User: The target is the knottin scorpion toxin-like domain-containing protein from Solanoideae, possibly one domain of it, and the binder is a nanobody.
Target sequence: MEHFFKVIFLLVLISIGYAEAKDCVEWSKTYKGFCRAQKCRDACISEGFTNGYCVSLRRYRRCSCSKPCIFNNYLP
Starting nanobody: EVQLAESGGGLVEPGGSLRLSCAASGRTSSILYMGWGRQAPGKQRELVATISTGGITNYVDSVKGRFTISRDNAKNTVYLQMNSLKPEDTAVYYCNALYEVSPTRMIMSWGQGTQVTVSS

The predicted pose of the binder on its target:
Amino acid sequence: MEHFFKVIFLLVLISIGYAEAKDCVEWSKTYKGFCRAQKCRDACISEGFTNGYCVSLRRYRRCSCSKPCIFNNYLP
Amino acid sequence: EVQLAESGGGLVEPGGSLRLSCAASGRTSSILYMGWGRQAPGKQRELVATISTGGITNYVDSVKGRFTISRDNAKNTVYLQMNSLKPEDTAVYYCNALYEVSPTRMIMSWGQGTQVTVSS
Repeated sequence: MEHFFKVIFLLVLISIGYAEAKDCVEWSKTYKGFCRAQKCRDACISEGFTNGYCVSLRRYRRCSCSKPCIFNNYLP
Repeated sequence: EVQLAESGGGLVEPGGSLRLSCAASGRTSSILYMGWGRQAPGKQRELVATISTGGITNYVDSVKGRFTISRDNAKNTVYLQMNSLKPEDTAVYYCNALYEVSPTRMIMSWGQGTQVTVSS
């Protein structure tokens, strides 16, 4: 029941605004080791995000998790 | 926030070339990287190429040796040179930027997309 209501709420908010143009991103809290695309995506989905991307910065690839910015006042 | 404007898509024959451009405006000093993703019909959006502010590039295996990403830091603009195009490269190409809003939170902005069609 609660998850179903949250899904409906999410769909309504997406249809109203520009949430699809921006994703809210955090580093994965559970992913360990060298970032591999499918494993990063799977880890991020397990953490409640909708996708995951490997980010290459300097000498390492780190797993970042993304979701639509629906309820996020990302500024300030 | 960061706004992105991409251009350069179009229709091209197999083996041809296209160059995509993307200009960033707004909070550009917070950008960690810029790049390009693509989405073909019925498929998930995938990152194709990224370039960090320090010049570190990364490519998905299917485009290595054919696509080159570059950056003009003075103009906050990235380019994707696409050579030896194949029908499987057909997709909507989206510019993206990852930027920081706090030590623990980042935003990934996507452009409106530009269609690339590789067809005889």
Every structure and every binding effect discussed here is computed; none has been measured. Residues are numbered sequentially along each chain, not by an antibody scheme. The first design makes two changes in CDR3, T104N and S109Y. What do the old residues do, and what happens?

Advisor: In the starting design, T104 only grazes the target's V25 and E26, and S109 has equally light contact with the target's A21 and K22. With both changes, the design is predicted to bind much more tightly, so it becomes the parent. The side chain of N104 now hydrogen-bonds to the backbone of the target's W27, and Y109 lies against the target's K22. The likely reason is that two small side chains with little to hold are replaced by ones that reach a partner, though the pair was tried together and the credit can't be divided.

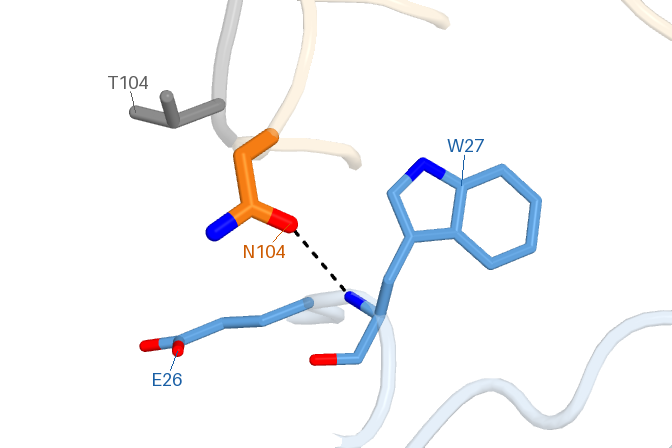
Close-up of T104N near the target's E26 and W27, with the old side chain in gray, the new one in orange and the target's residues in blue. In every panel, a dashed line is a polar contact in that particular model; some don't hold up in repeat predictions, and the text doesn't count them.

User: From that parent, the next design combines N104G and M108Q, both in CDR3. What is at stake?

Advisor: N104 holds the backbone of the target's W27 through its side chain. M108 pairs backbone to backbone with the target's D23, while its side chain rests on the target's Y53. Predicted binding is weaker, and the parent stays. G104 has no side chain with which to make the old hydrogen bond, and the neighboring P103 also loses its backbone bond to W27. Q108 keeps the backbone pairing, adds a hydrogen bond to D23 and touches the target's V25, but leaves Y53. The lost hold on W27 probably matters, although the design doesn't separate the two changes.

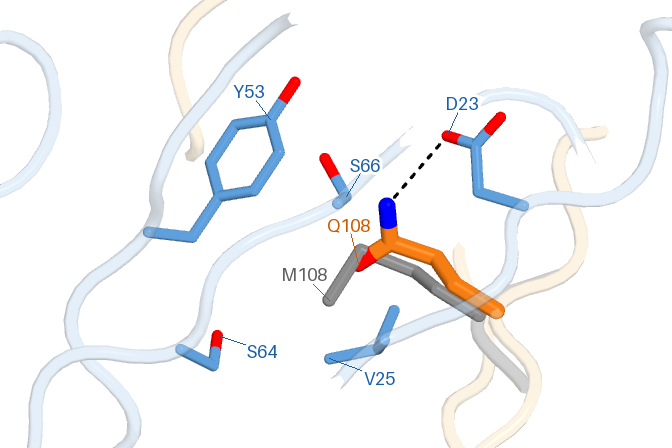
Close-up of M108Q with the target's D23, V25, Y53, S64 and S66.

User: Now Y33F in CDR1 with L98I in CDR3. Y33 touches the target's V55 and L57, and L98 touches the target's V25. Both replacements are still hydrophobic, so does it matter?

Advisor: The predicted effect is strongly negative, and neither change is kept. F33 still covers V55 and L57 and also meets the target's S56. I98, however, loses V25 and makes only slight contact with V55. Around them, the binder's L32, S52 and I56 all come away from the target's L57. The shrinking contact with L57 and V25 is a plausible cause, but which change starts it is unclear.

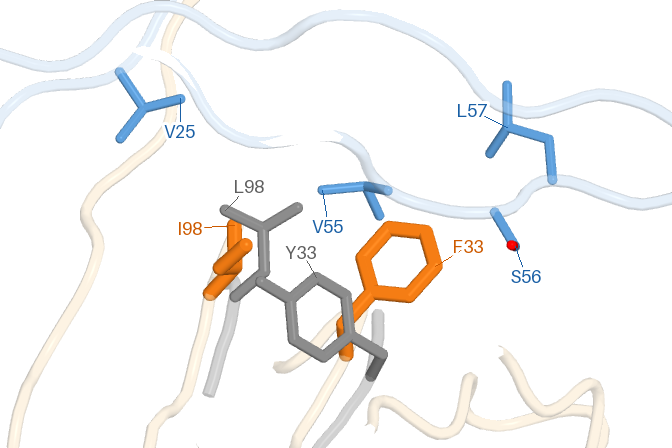
Close-up of Y33F and L98I with the target's V25, V55, S56 and L57.

User: Two more CDR3 changes to the same parent: R105Y and I107R. What do the old side chains touch?

Advisor: R105 has slight contact with the target's V25 and Y74, whereas I107 sits firmly against the target's K22 and L75. This is a poorer predicted binder, so the parent is unchanged. Y105 gains contact with the target's E26. R107 reaches the target's C24 and Y74 and bonds to the backbone of Y74, but gives up K22 and L75, and N104 loses its bond to W27. One plausible reading is that a charged side chain is a poor substitute for a hydrophobic one at 107.

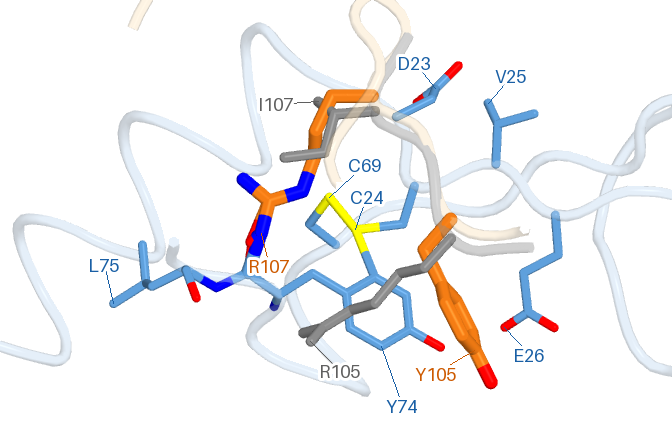
Close-up of I107R and R105Y with the target's D23, C24, V25, E26, C69, Y74 and L75.

User: Next come Y33L in CDR1 and N58D in CDR2. Y33 still touches the target's V55 and L57. What about N58?

Advisor: N58 rests on the target's S56 and hydrogen-bonds to the target's R61. With the two changes, predicted binding is stronger, and this design becomes the parent. L33 keeps both of the contacts Y33 had. D58 forms a salt bridge with R61 and a hydrogen bond to S56. The gain comes even though the binder's E1 loses a salt bridge to the target's K22 and M108 leaves Y53. An acid facing an arginine is the likeliest source of the gain, but Y33L came with it.

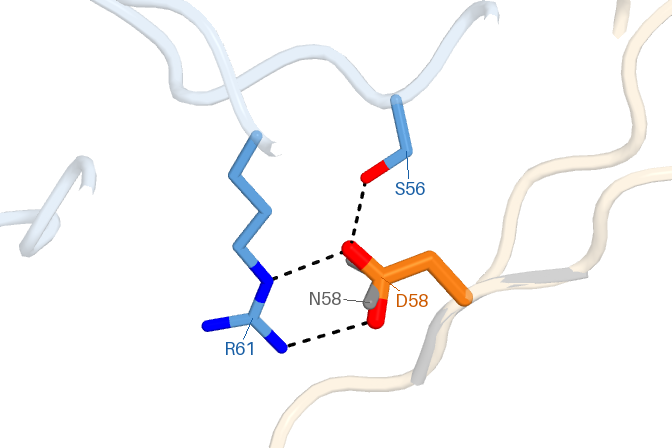
Close-up of N58D with the target's S56 and R61.

User: What if D58 goes back to asparagine, D58N, while Y109S restores the original serine in CDR3?

Advisor: That puts at risk D58's salt bridge to the target's R61 and its hydrogen bond to S56, along with Y109's contact with the target's K22. The design is predicted to bind much more weakly, so D58 and Y109 both stay. N58 keeps only its contact with S56, and S109 is back to grazing A21 and K22. The binder's L32 and S52 also lose the target's L57. Losing the charge pair with R61 and the broad contact on K22 fits the drop, without showing which loss costs more.

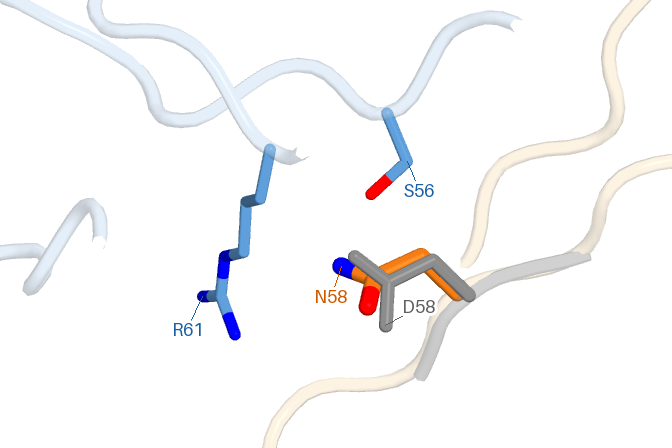
Close-up of D58N with the target's S56 and R61.

User: Then L33Y, which restores the starting CDR1 tyrosine, together with Y59F in CDR2. Does Y59 use its hydroxyl group on the target?

Advisor: No such contact appears: Y59 bonds to the target's R61 through its backbone. L33 covers V55 and L57. Predicted binding is essentially unchanged, and the parent is kept. Y33 covers the same two target residues, and F59 retains the backbone bond, as expected when only the side chain changes. E1's salt bridge to K22 and M108's contact with Y53 both return without a visible benefit. Leucine and tyrosine therefore look interchangeable at 33, which makes N58D the stronger candidate for the earlier gain.

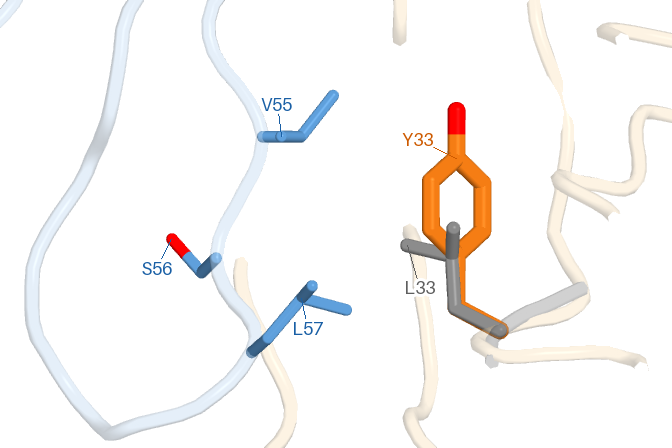
Close-up of L33Y with the target's V55, S56 and L57.

User: L33Y again, this time with R105L in CDR3. R105 now has only light contact with the target's V25. Is there much to lose?

Advisor: Apparently something: the design is predicted to weaken binding, and it is set aside. Y33 again matches L33's contacts with V55 and L57. L105 makes only slight contact with V25 and E26, M108 regains Y53, and N104 loses its bond to W27. Since L33Y made no difference beside Y59F, suspicion falls on R105L, but the contacts don't clearly explain the result.

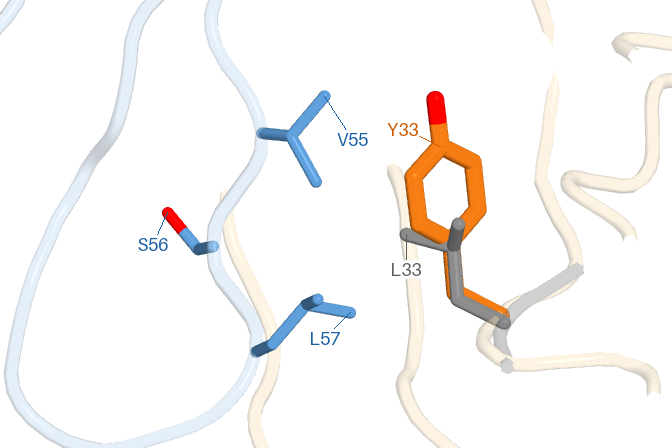
Close-up of L33Y with the target's V55, S56 and L57.

User: The next design has M106N and Y109Q, both in CDR3. What does M106 do?

Advisor: M106 pairs backbone to backbone with the target's V25, and its side chain spreads over V25, E26 and W27. Y109 lies on K22. Predicted binding is much weaker, so the parent stands. N106 keeps the backbone pairing but touches only V25. Q109 holds on to K22 and adds a side-chain bond to the backbone of A21, while L98 loses V25. The shorter, polar side chain at 106 probably fills the space over E26 and W27 poorly, though Y109Q may contribute.

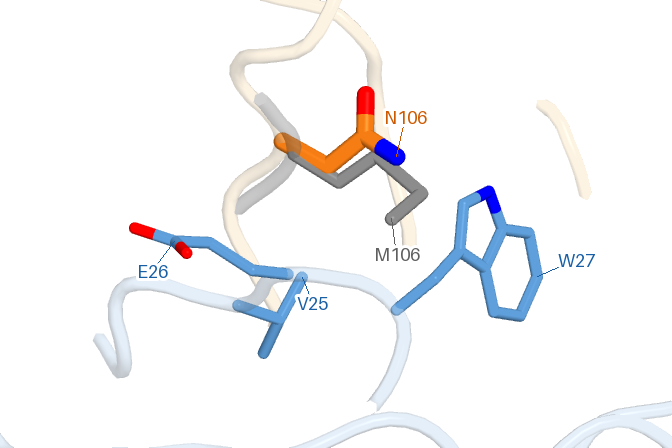
Close-up of M106N with the target's V25, E26 and W27.

User: How about L33T in CDR1 with L98F in CDR3? That shrinks the side chain touching the target's V55 and L57, and enlarges the one touching the target's V25.

Advisor: The two together leave predicted binding about where it was, and the parent is retained. T33 makes only faint contact with V55, S56 and L57, and S52 loses L57. F98 spreads across the target's V25, W27, V55 and S64, and M108 picks up V25 and Y53. The large aromatic side chain may compensate for what the small threonine gives up.

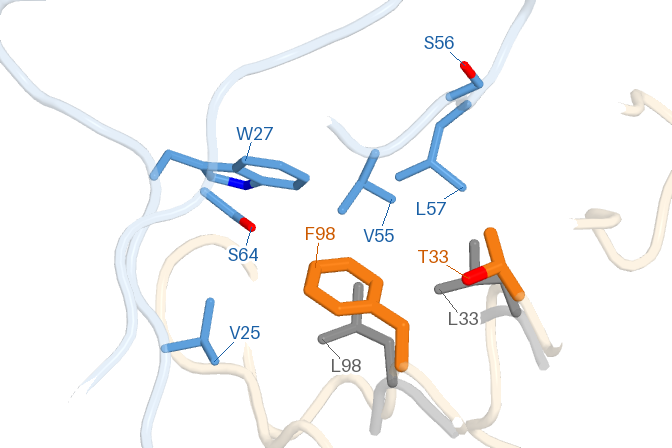
Close-up of L98F and L33T with the target's V25, W27, V55, S56, L57 and S64.

User: And I56V in CDR2 with R105Y in CDR3? I56 touches the target's R58, and R105 still has only light contact with the target's V25.

Advisor: No real change is predicted, so neither is adopted. V56 touches R58 as well as the target's S56 and L57, so the slightly smaller aliphatic side chain still fits. Y105 rests on E26. N104 loses its bond to W27 here too, so that loss isn't always costly; E1's regained salt bridge to K22 may offset it. R105Y also appeared beside I107R, and its harmless showing here points to I107R as the likelier problem there.

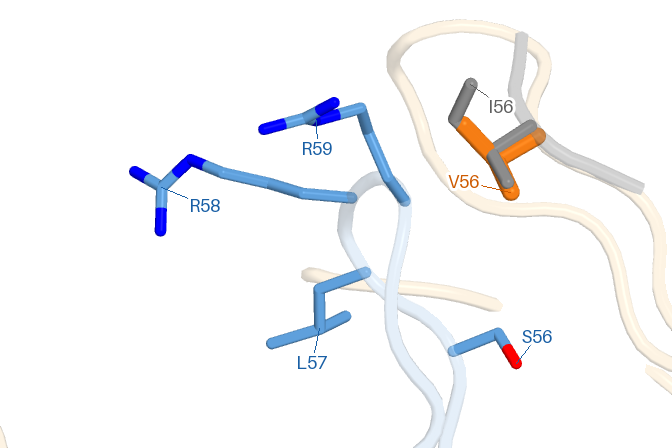
Close-up of I56V with the target's S56, L57, R58 and R59.

User: Same CDR2 position, larger side chain: I56F, paired with L98I in CDR3. The old contacts are the target's R58 for I56 and V25 for L98. Does the extra size help?

Advisor: The design is a poorer predicted binder, and the parent remains. F56 moves off R58 and onto the target's S56 and R59. I98 trades V25 for V55, while M108 gains V25 and Y53. These contacts don't settle the cause. L98I has now appeared in two weaker designs, each time with a different partner, so it is suspect, but I56F isn't cleared.

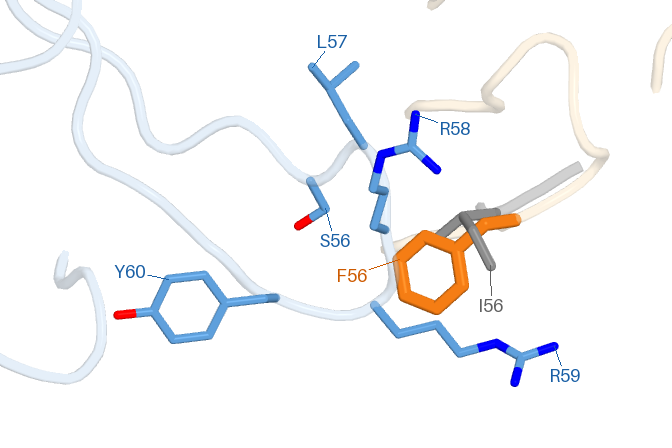
Close-up of I56F with the target's S56, L57, R58, R59 and Y60.

User: Try L32I in CDR1 with L98Y in CDR3. L32 touches the target's L57, and L98 the target's V25.

Advisor: Predicted binding stays level, and the parent is not replaced. I32 still covers L57, as one aliphatic side chain replacing another might. Y98 leaves V25 for V55 and S64, with a hydrogen bond to S64. L33 loses V55, but M108 gains D23, V25 and Y53. The new contacts seem to balance the lost ones.

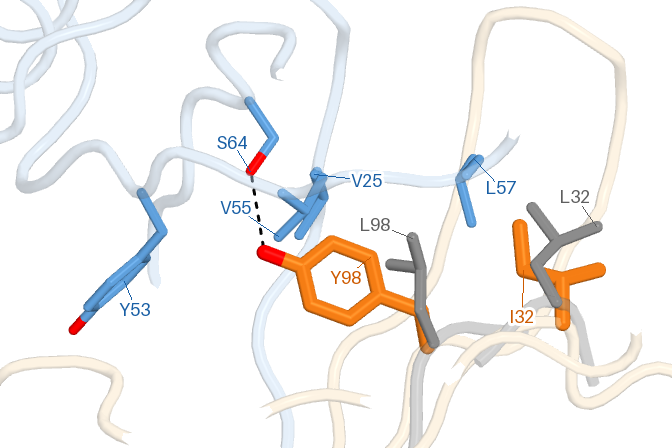
Close-up of L98Y and L32I with the target's V25, Y53, V55, L57 and S64.

User: S52D in CDR2 and R105Q in CDR3 bring in an acid and remove a positive charge. What were S52 and R105 doing?

Advisor: S52 touches the target's L57, and R105 lightly touches V25. The predicted effect is neutral, so the parent holds. D52 exchanges L57 for a side-chain bond to the backbone of the target's R58, which looks like an even trade. Q105 touches V25 as lightly as R105 did.

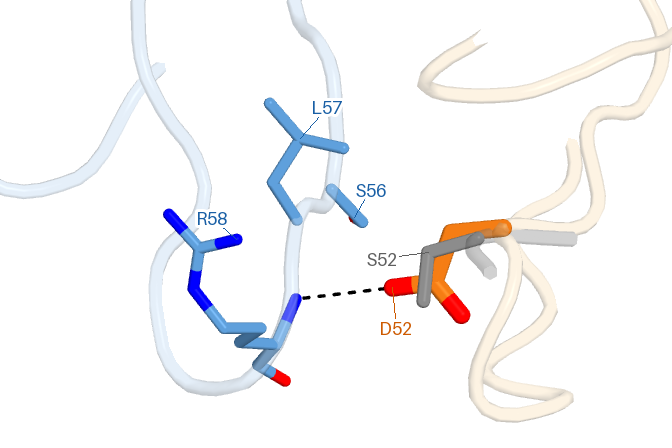
Close-up of S52D with the target's S56, L57 and R58.

User: Now L32V in CDR1 and T57I in CDR2. L32 touches the target's L57, but does the binder's T57 touch anything?

Advisor: T57 has no steady contact with the target. Even so, the design is predicted to strengthen binding, and it becomes the parent. V32 still covers the target's L57, and I57 has no steady contact either. The differences lie nearby: D58 reaches the target's Y60, I56 touches S56, and the binder's D61 forms a salt bridge with R61. L33 loses V55 and L98 loses V25. The added acid-arginine pair may help, but the contacts don't show how either change brings it about.

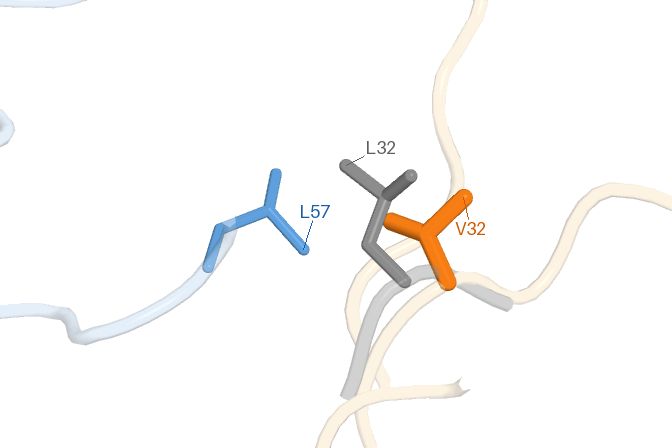
Close-up of L32V with the target's L57.

User: From this parent, take R105L and M106K in CDR3. R105 now rests on the target's Y74, and M106 still covers V25, E26 and W27.

Advisor: Predicted binding is weaker, and both changes are dropped. L105 keeps Y74. K106 keeps the backbone pairing with V25, but its side chain leaves V25, E26 and W27 for L57 and brings a positive charge close to the target's R58. N104 also loses its bond to W27. Repulsion between like charges and the lost hydrophobic cover are the likely costs, with R105L a possible contributor.

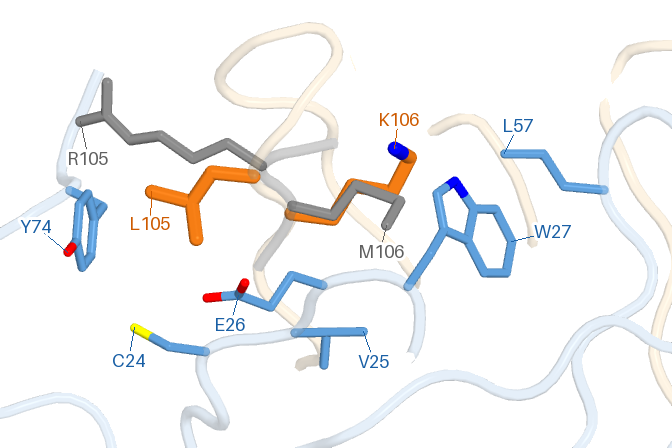
Close-up of M106K and R105L with the target's C24, V25, E26, W27, L57 and Y74.

User: Which design is the best overall, then?

Advisor: It is the parent just used, which carries T104N, S109Y, Y33L, N58D, L32V and T57I. Its predicted binding is much stronger than the starting design's, and its modelled interface is confident.
Final nanobody: EVQLAESGGGLVEPGGSLRLSCAASGRTSSIVLMGWGRQAPGKQRELVATISTGGIIDYVDSVKGRFTISRDNAKNTVYLQMNSLKPEDTAVYYCNALYEVSPNRMIMYWGQGTQVTVSS

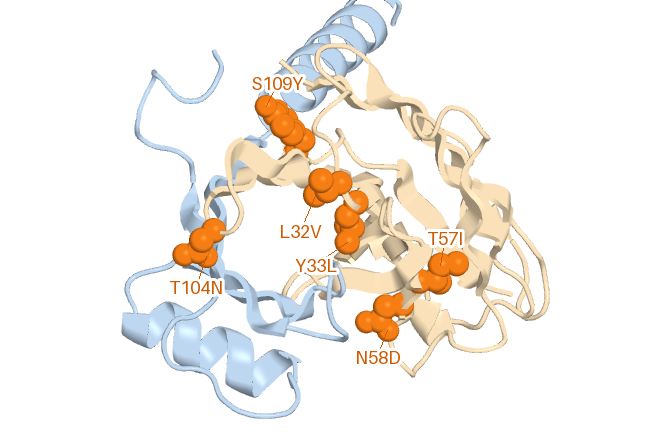
The whole final complex, with the target in pale blue, the binder in pale orange and the side chains that differ from the start as orange spheres.

User: So what does this target want from a binder?

Advisor: The predictions favor a CDR3 strand that pairs along the target's A21, D23 and V25, using the backbones of W110, M108 and M106. At 106, they favor a long hydrophobic side chain over V25, E26 and W27; asparagine and lysine both appear in weaker designs. Position 107 also seems to want a hydrophobic side chain, not arginine. Tyrosine at 109 suits K22 better than serine or glutamine appears to, though each was tested with a partner. Asparagine at 104 can hold W27's backbone, a useful bond but not always a decisive one.

The target's R58 and R61 call for acids. D58 is the best supported, with D61 and E100 forming further salt bridges in the final model. Avoid bringing positive charge near these arginines.

Around V55 and L57, the demand is for hydrophobic cover more than for one exact residue. Position 32 accepts leucine, isoleucine or valine, and 33 accepts leucine or tyrosine. Position 56 tolerates valine, while phenylalanine there is doubtful. At 98, leucine, phenylalanine and tyrosine all serve, but isoleucine is best avoided. Position 105 tolerates tyrosine or glutamine, whereas leucine there appears only in weaker designs, for reasons the contacts leave open.